Q: How can a nanobody grip a site where exposed strand backbone and charged side chains lie beside greasy patches? That is the problem posed by this STAS domain-containing protein from Rhodospirillales.

The target sequence is: MDYAFTTIEGCDGILLSGRCTYEDGTRFHDMLRDWDFAASPKVPIDLRFVTFIDSAAIGMMFILANRCREAGGHIIASGAAPHILRALRRAALDRYMEFR

The starting nanobody is: DVQLVESGGGLVQAGGSLRLSCAASGFTGYVPFEYWGRQAPGKGREWVSGINLVDDATAYASSVKGRFTISRDNAKNTLYLQMNNLKPEDTALYYCVKNVADDEDELLGGGSSDYWGQGTQVTVSS

A: It has to satisfy polar groups while covering nonpolar ones. At the start, binder Y60, S62 and K65 hydrogen-bond along target strand F5 to T7, binder R45 forms a salt bridge with target D2, and binder F33, W47 and A59 rest against target F49. Numbering is sequential along each chain, not by an antibody scheme. All structures and binding changes here are computed predictions, not observations.

Q: What does the first step, G110I in the binder's CDR3, do?

A: It underperforms the starting design in silico. The backbone of G110 hydrogen-bonds to target R19, whereas isoleucine finds no lasting contact. Binder G109 takes over that bond, but binder L107 leaves target T51, suggesting that the loop shifts.

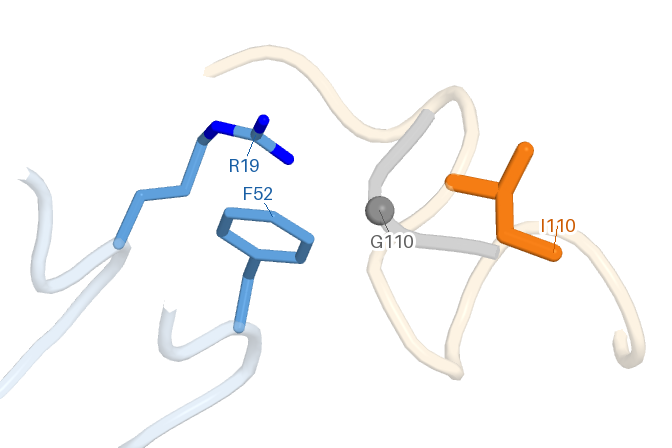
G110I is shown near target R19 and F52, with the old side chain gray, the new one orange and target residues blue. Only one of the repeated predictions is pictured each time, with dashes for its possible hydrogen bonds; a bond that most other predictions lack is treated as absent in the text.

Q: What about G111R with S112R, further along that loop?

A: The pair is expected to reduce affinity. R111 loses glycine's faint contact with target R19. R112 keeps its backbone bond there and adds hydrogen bonds to target T51 and H83, but binder L107 again leaves T51. The new bonds may not repay that loss.

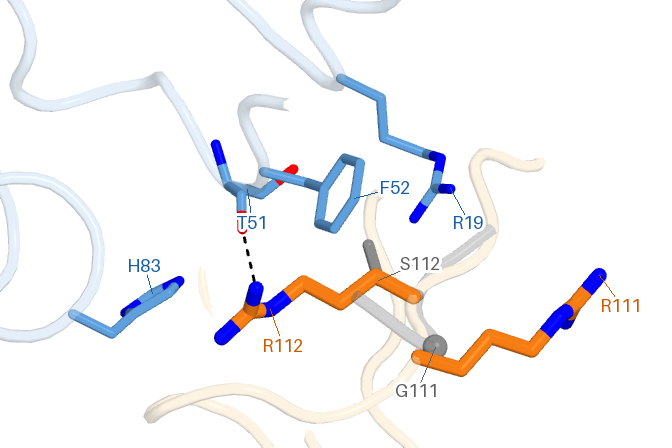
G111R and S112R are shown with target R19, T51, F52 and H83.

Q: And G50E, in CDR2?

A: It is predicted to destabilize the complex severely. G50 only grazes target F49, and with glutamate the binder cannot be reliably placed. There may be no room for a side chain.

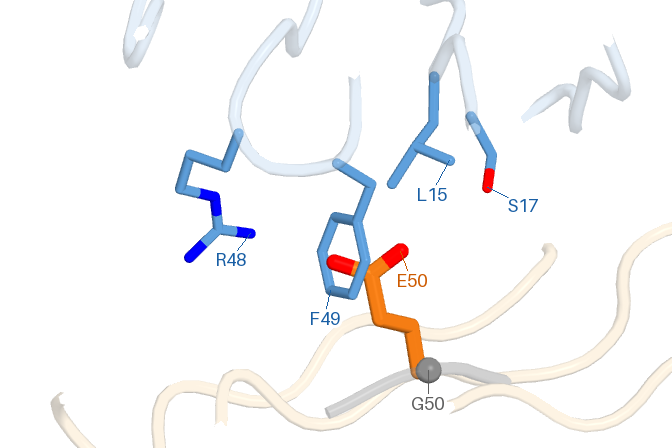
G50E is laid onto the earlier pose beside target L15, S17, R48 and F49.

Q: How do two serines, G50S and G111S, fare?

A: They underperform badly in silico. The glycines lightly touch target F49 and R19, respectively, and the variant has no dependable binding arrangement. This step cannot separate the two changes.

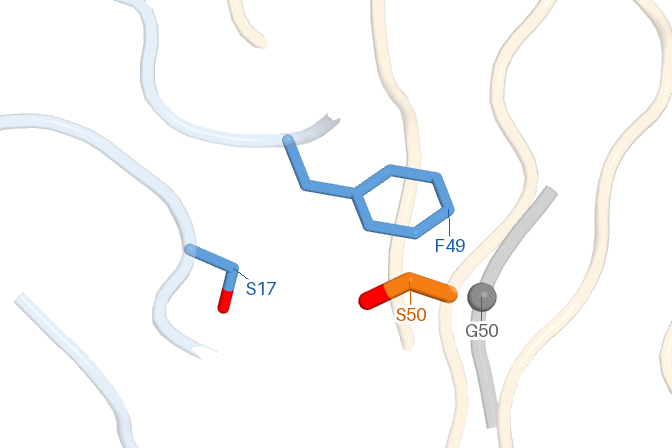
G50S is shown with target S17 and F49.

Q: What does T58L do in CDR2?

A: Predicted affinity stays about the same, so the change is not kept. Either side chain merely brushes target R48, and a new contact between binder P32 and target T51 brings no evident benefit.

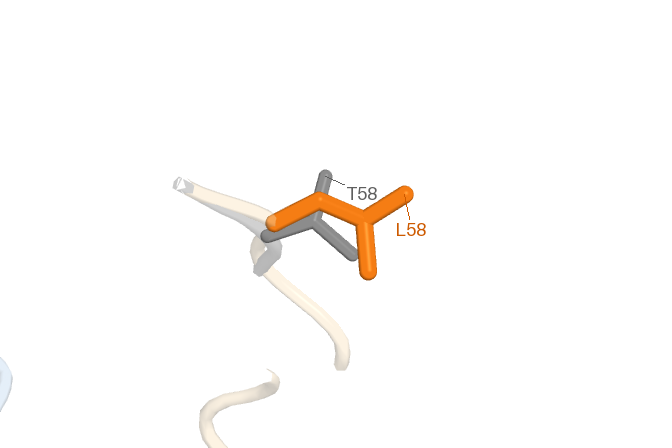
T58L is shown with no target residue close enough to draw.

Q: And I51P, in the same loop?

A: It is expected to reduce affinity greatly. Both residues scarcely reach target F49, and binder Y35 and W47 even gain contacts with target D2 and Y3, so the contacts do not explain it. Proline may strain the local backbone.

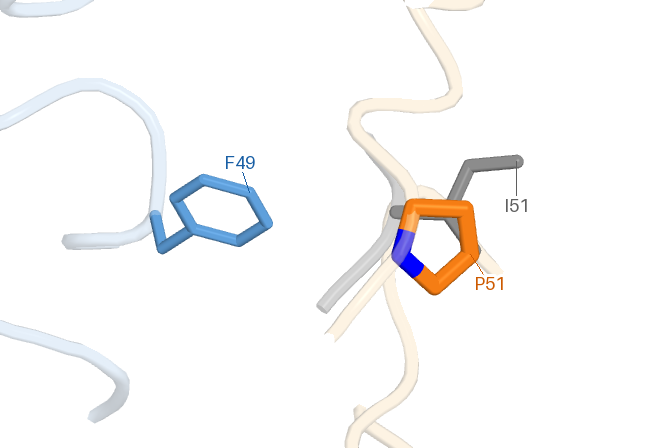
I51P is shown with target F49.

Q: What happens with L107Y in CDR3?

A: It outperforms the start in silico and becomes the best design so far. Leucine lies against target T51, while tyrosine reaches both T51 and H83, its broad ring plausibly covering more surface. The backbone of binder T58 also gains a hydrogen bond to target R48.

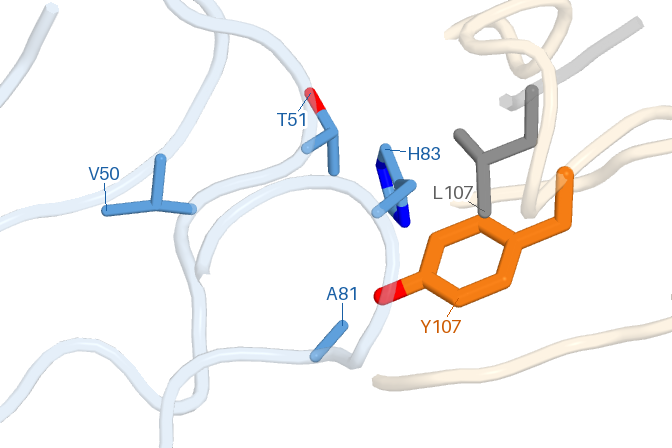
L107Y is shown with target V50, T51, A81 and H83.

Q: Building on Y107, what about F33R in CDR1 with N99Q in CDR3?

A: Together they are predicted to destabilize the complex. R33 trades phenylalanine's contact with target T51 for R48, while Q99 engages target F49 and T51 more closely than asparagine does. However, the hydrogen bonds from binder W47 to target S17 and binder T58 to target R48 disappear, perhaps outweighing the gains.

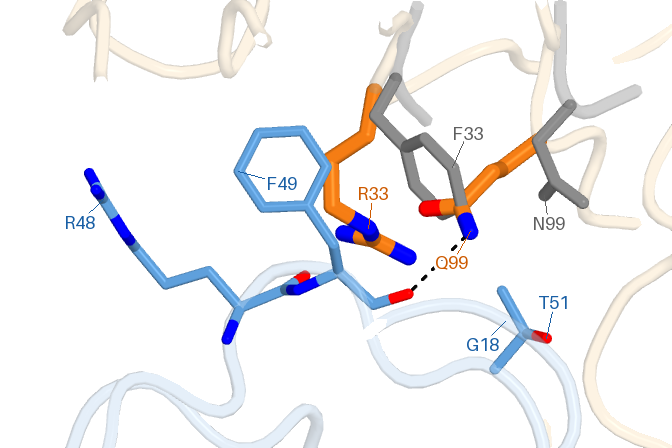
F33R and N99Q are shown with target G18, R48, F49 and T51.

Q: And N99L alone?

A: It underperforms the best design so far in silico. Leucine presses against target T51, which asparagine hardly reaches, but binder T58 loses its bond to target R48. Closer packing here apparently does not pay.

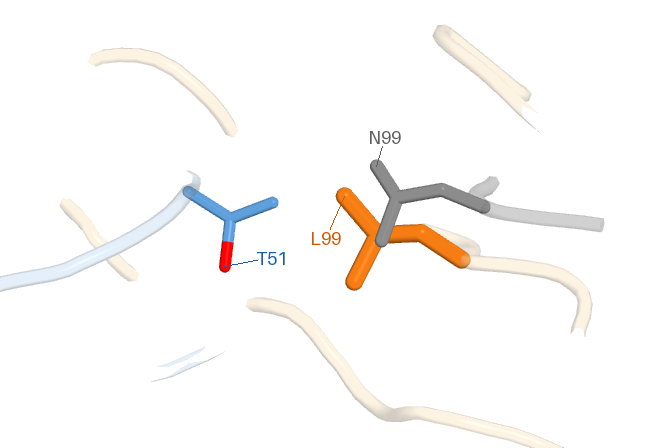
N99L is shown with target T51.

Q: What comes of G50L with L108M in CDR3?

A: A large drop in affinity is expected. Beforehand, G50 skims target F49 and L108 leans on target H83. Afterwards, the placement is too uncertain to assign contacts.

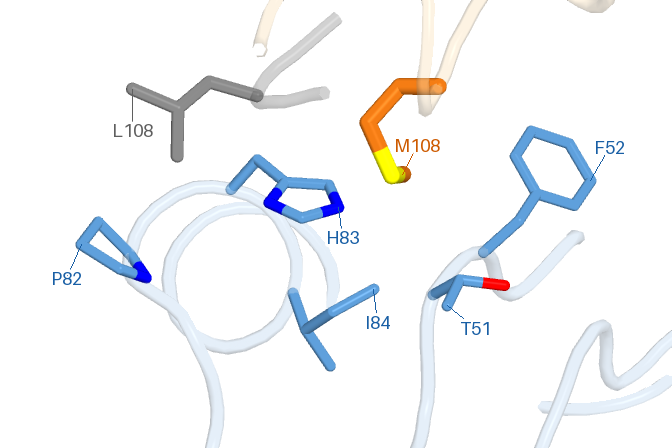
L108M is laid onto the earlier pose near target T51, F52, P82, H83 and I84.

Q: How about Y35G in CDR1?

A: It is predicted to destabilize the complex sharply. The side chain that hydrogen-bonds to target D2 is removed, and no trustworthy pose emerges. The ring may also support neighboring binder residues.

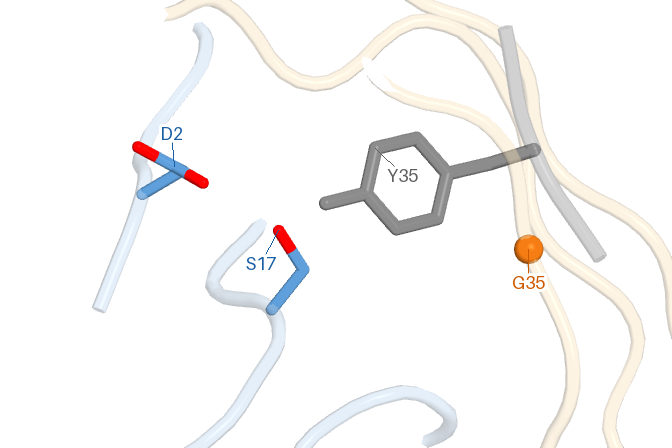
Y35G is shown with target D2 and S17.

Q: And F33Q together with G50N?

A: They underperform by a wide margin in silico, leaving the binding geometry unresolved. Glutamine removes a ring that covers target F49 and T51, and asparagine adds bulk beside F49. Either could be responsible.

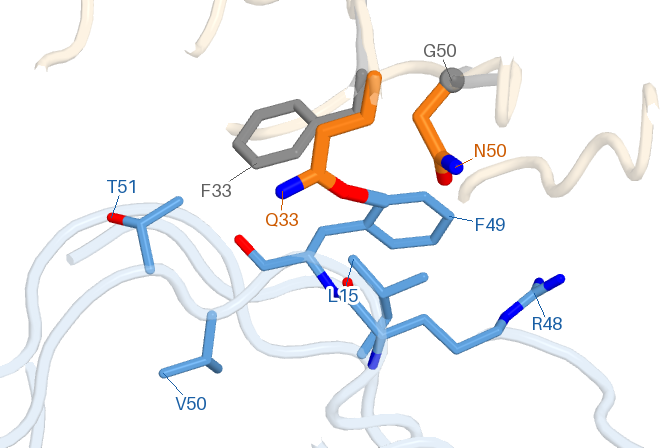
F33Q and G50N are shown with target L15, R48, F49, V50 and T51.

Q: What does Y35R do?

A: It leaves predicted affinity essentially unchanged and is not carried forward. A salt bridge to target D2 replaces tyrosine's hydrogen bond. The cost of stripping water from the charges may offset their attraction.

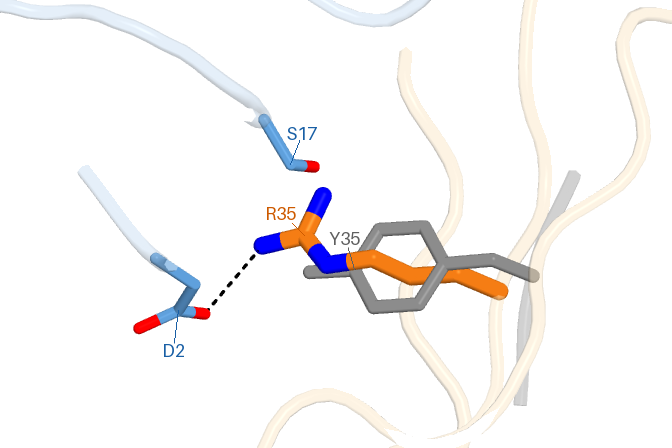
Y35R is shown with target D2 and S17.

Q: What about N52L in CDR2?

A: It is expected to enhance affinity and joins Y107 in the best design so far. Asparagine only brushes target R48 and F49, whereas leucine nestles against both, probably suiting the aromatic ring and arginine's hydrocarbon stem. Binder L108 gains contact with target P82, although binder T58, Y107 and G110 lose contacts with target R48, T51 and R19, respectively.

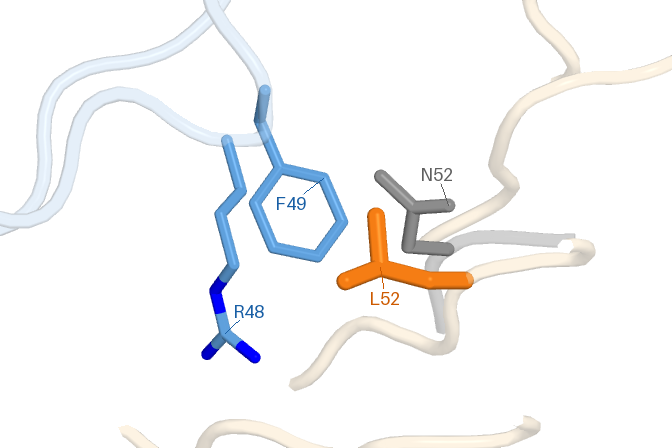
N52L is shown with target R48 and F49.

Q: From there, how do G50V and A57Y fare in CDR2?

A: They are predicted to destabilize the complex greatly. The original residues make glancing contact with target F49 and R48, respectively, and the variant has no reliable placement. Crowding is a plausible cause.

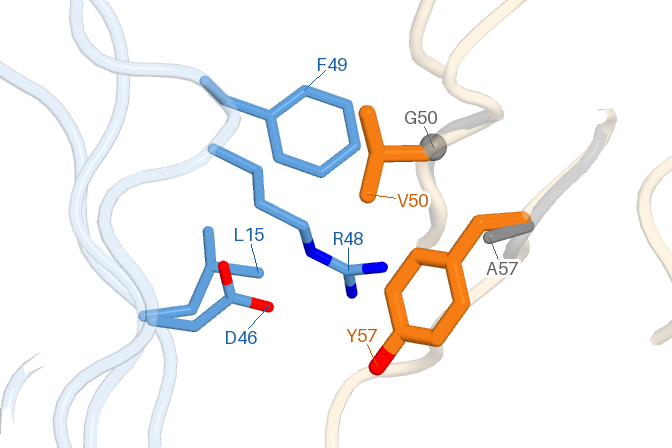
G50V and A57Y are laid onto the earlier pose near target L15, D46, R48 and F49.

Q: And N99H with L108M?

A: This step is expected to reduce affinity. Histidine turns a marginal contact with target T51 into packing, and methionine lies against target H83 where leucine meets P82. Neither change can be blamed alone.

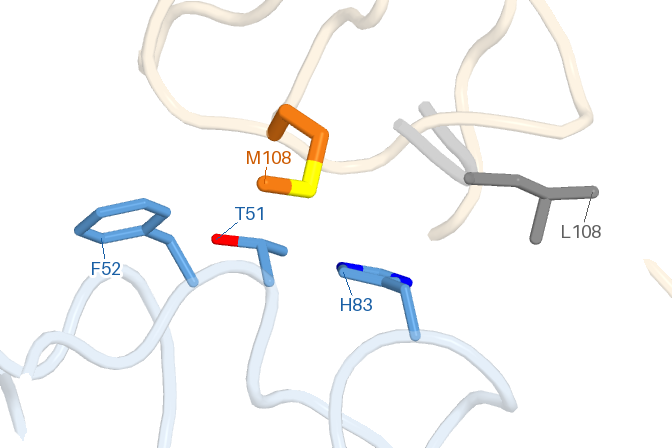
L108M is shown near target T51, F52 and H83, with the old binder laid onto the new pose.

Q: What does G50S do by itself?

A: It underperforms drastically in silico. Glycine's light touch on target F49 gives way to no credible pose. Even serine is enough to cause this, suggesting a need for glycine's small size or backbone freedom.

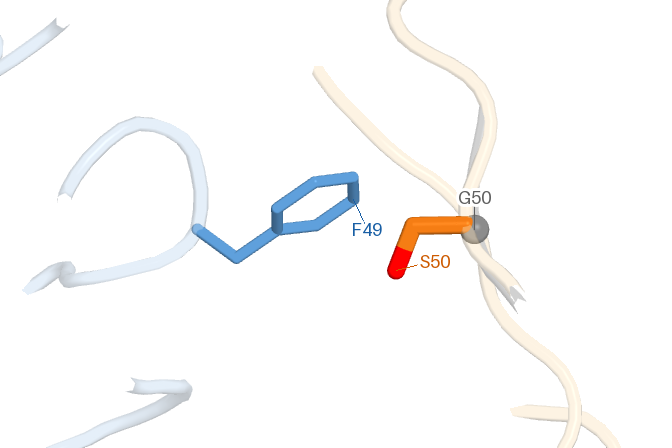
G50S is laid onto the earlier pose beside target F49.

Q: How about F33Y with Y35R?

A: The pair is predicted to stabilize the complex and becomes part of the best design so far. Y33 preserves ring packing against target F49 and T51, and R35 turns a now marginal contact with target D2 into a salt bridge. Binder A59 gains contact with target F49, while binder Y107 regains target T51 and adds a backbone hydrogen bond to H83. Y35R alone makes little difference in an earlier design and F33Y is not tried alone, so the credit stays with the pair.

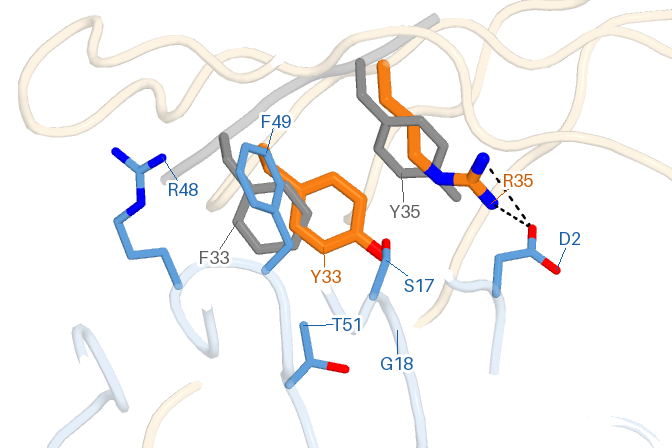
F33Y and Y35R are shown with target D2, S17, G18, R48, F49 and T51.

Q: And Y107R with D114T in CDR3?

A: They are expected to reduce affinity steeply. Arginine gives up tyrosine's hold on target T51, A81 and H83, and threonine loses aspartate's faint contact with target G18. Binder L108 and G110 also lose contacts, despite new hydrogen bonds from binder Y33 and S112. The missing ring is a plausible cause, though it is not isolated.

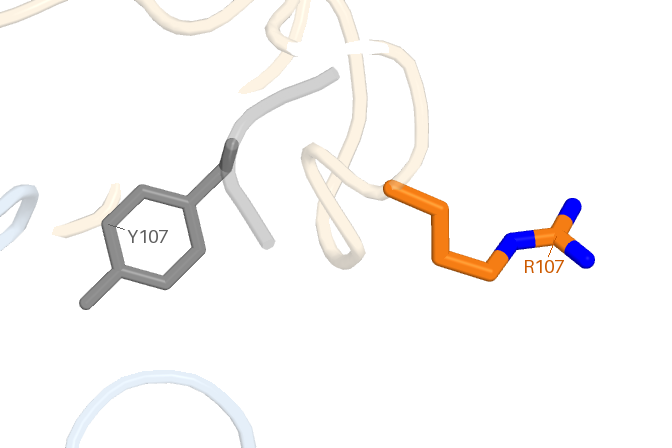
Y107R is shown with the old binder laid onto the new pose and no target residue close enough to draw.

Q: Which design is best overall?

A: The one carrying F33Y, Y35R, N52L and L107Y, which far outperforms the start in silico and has a confidently predicted interface.

Its sequence is: DVQLVESGGGLVQAGGSLRLSCAASGFTGYVPYERWGRQAPGKGREWVSGILLVDDATAYASSVKGRFTISRDNAKNTLYLQMNNLKPEDTALYYCVKNVADDEDEYLGGGSSDYWGQGTQVTVSS

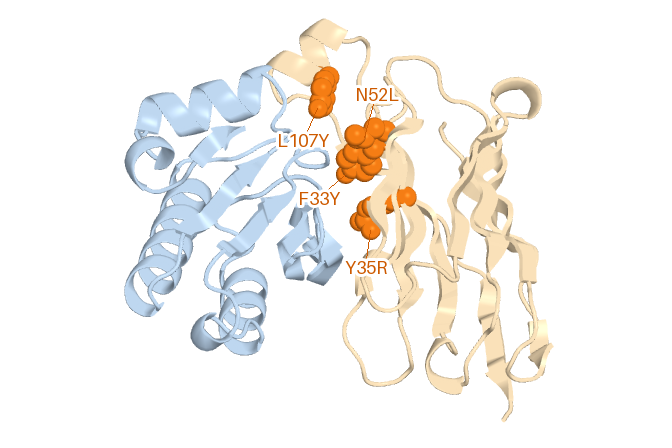
The final complex shows the target in pale blue and the binder in pale orange, with side chains that differ from the start as orange spheres.

Q: So what does this target want from a binder?

A: The predictions favor nonpolar cover around target F49, supplied by an aromatic ring at binder position 33, leucine at 52, and the retained W47 and A59. They also favor tyrosine at binder 107, spanning target T51, A81 and H83. Polar anchors complete the modelled interface: binder R35 and R45 pair with target D2, binder Y60, S62 and K65 bond along the target strand, and the backbones of binder G110 and S112 hold target R19.

In the binder, the predictions favor keeping G50, since every variant replacing it fares far worse. They also argue against proline at 51, glycine at 35, bulky residues at 110 to 112 and larger side chains at 99, though some of that evidence comes from paired changes. Added contacts alone do not ensure better predicted affinity, particularly when existing ones are displaced.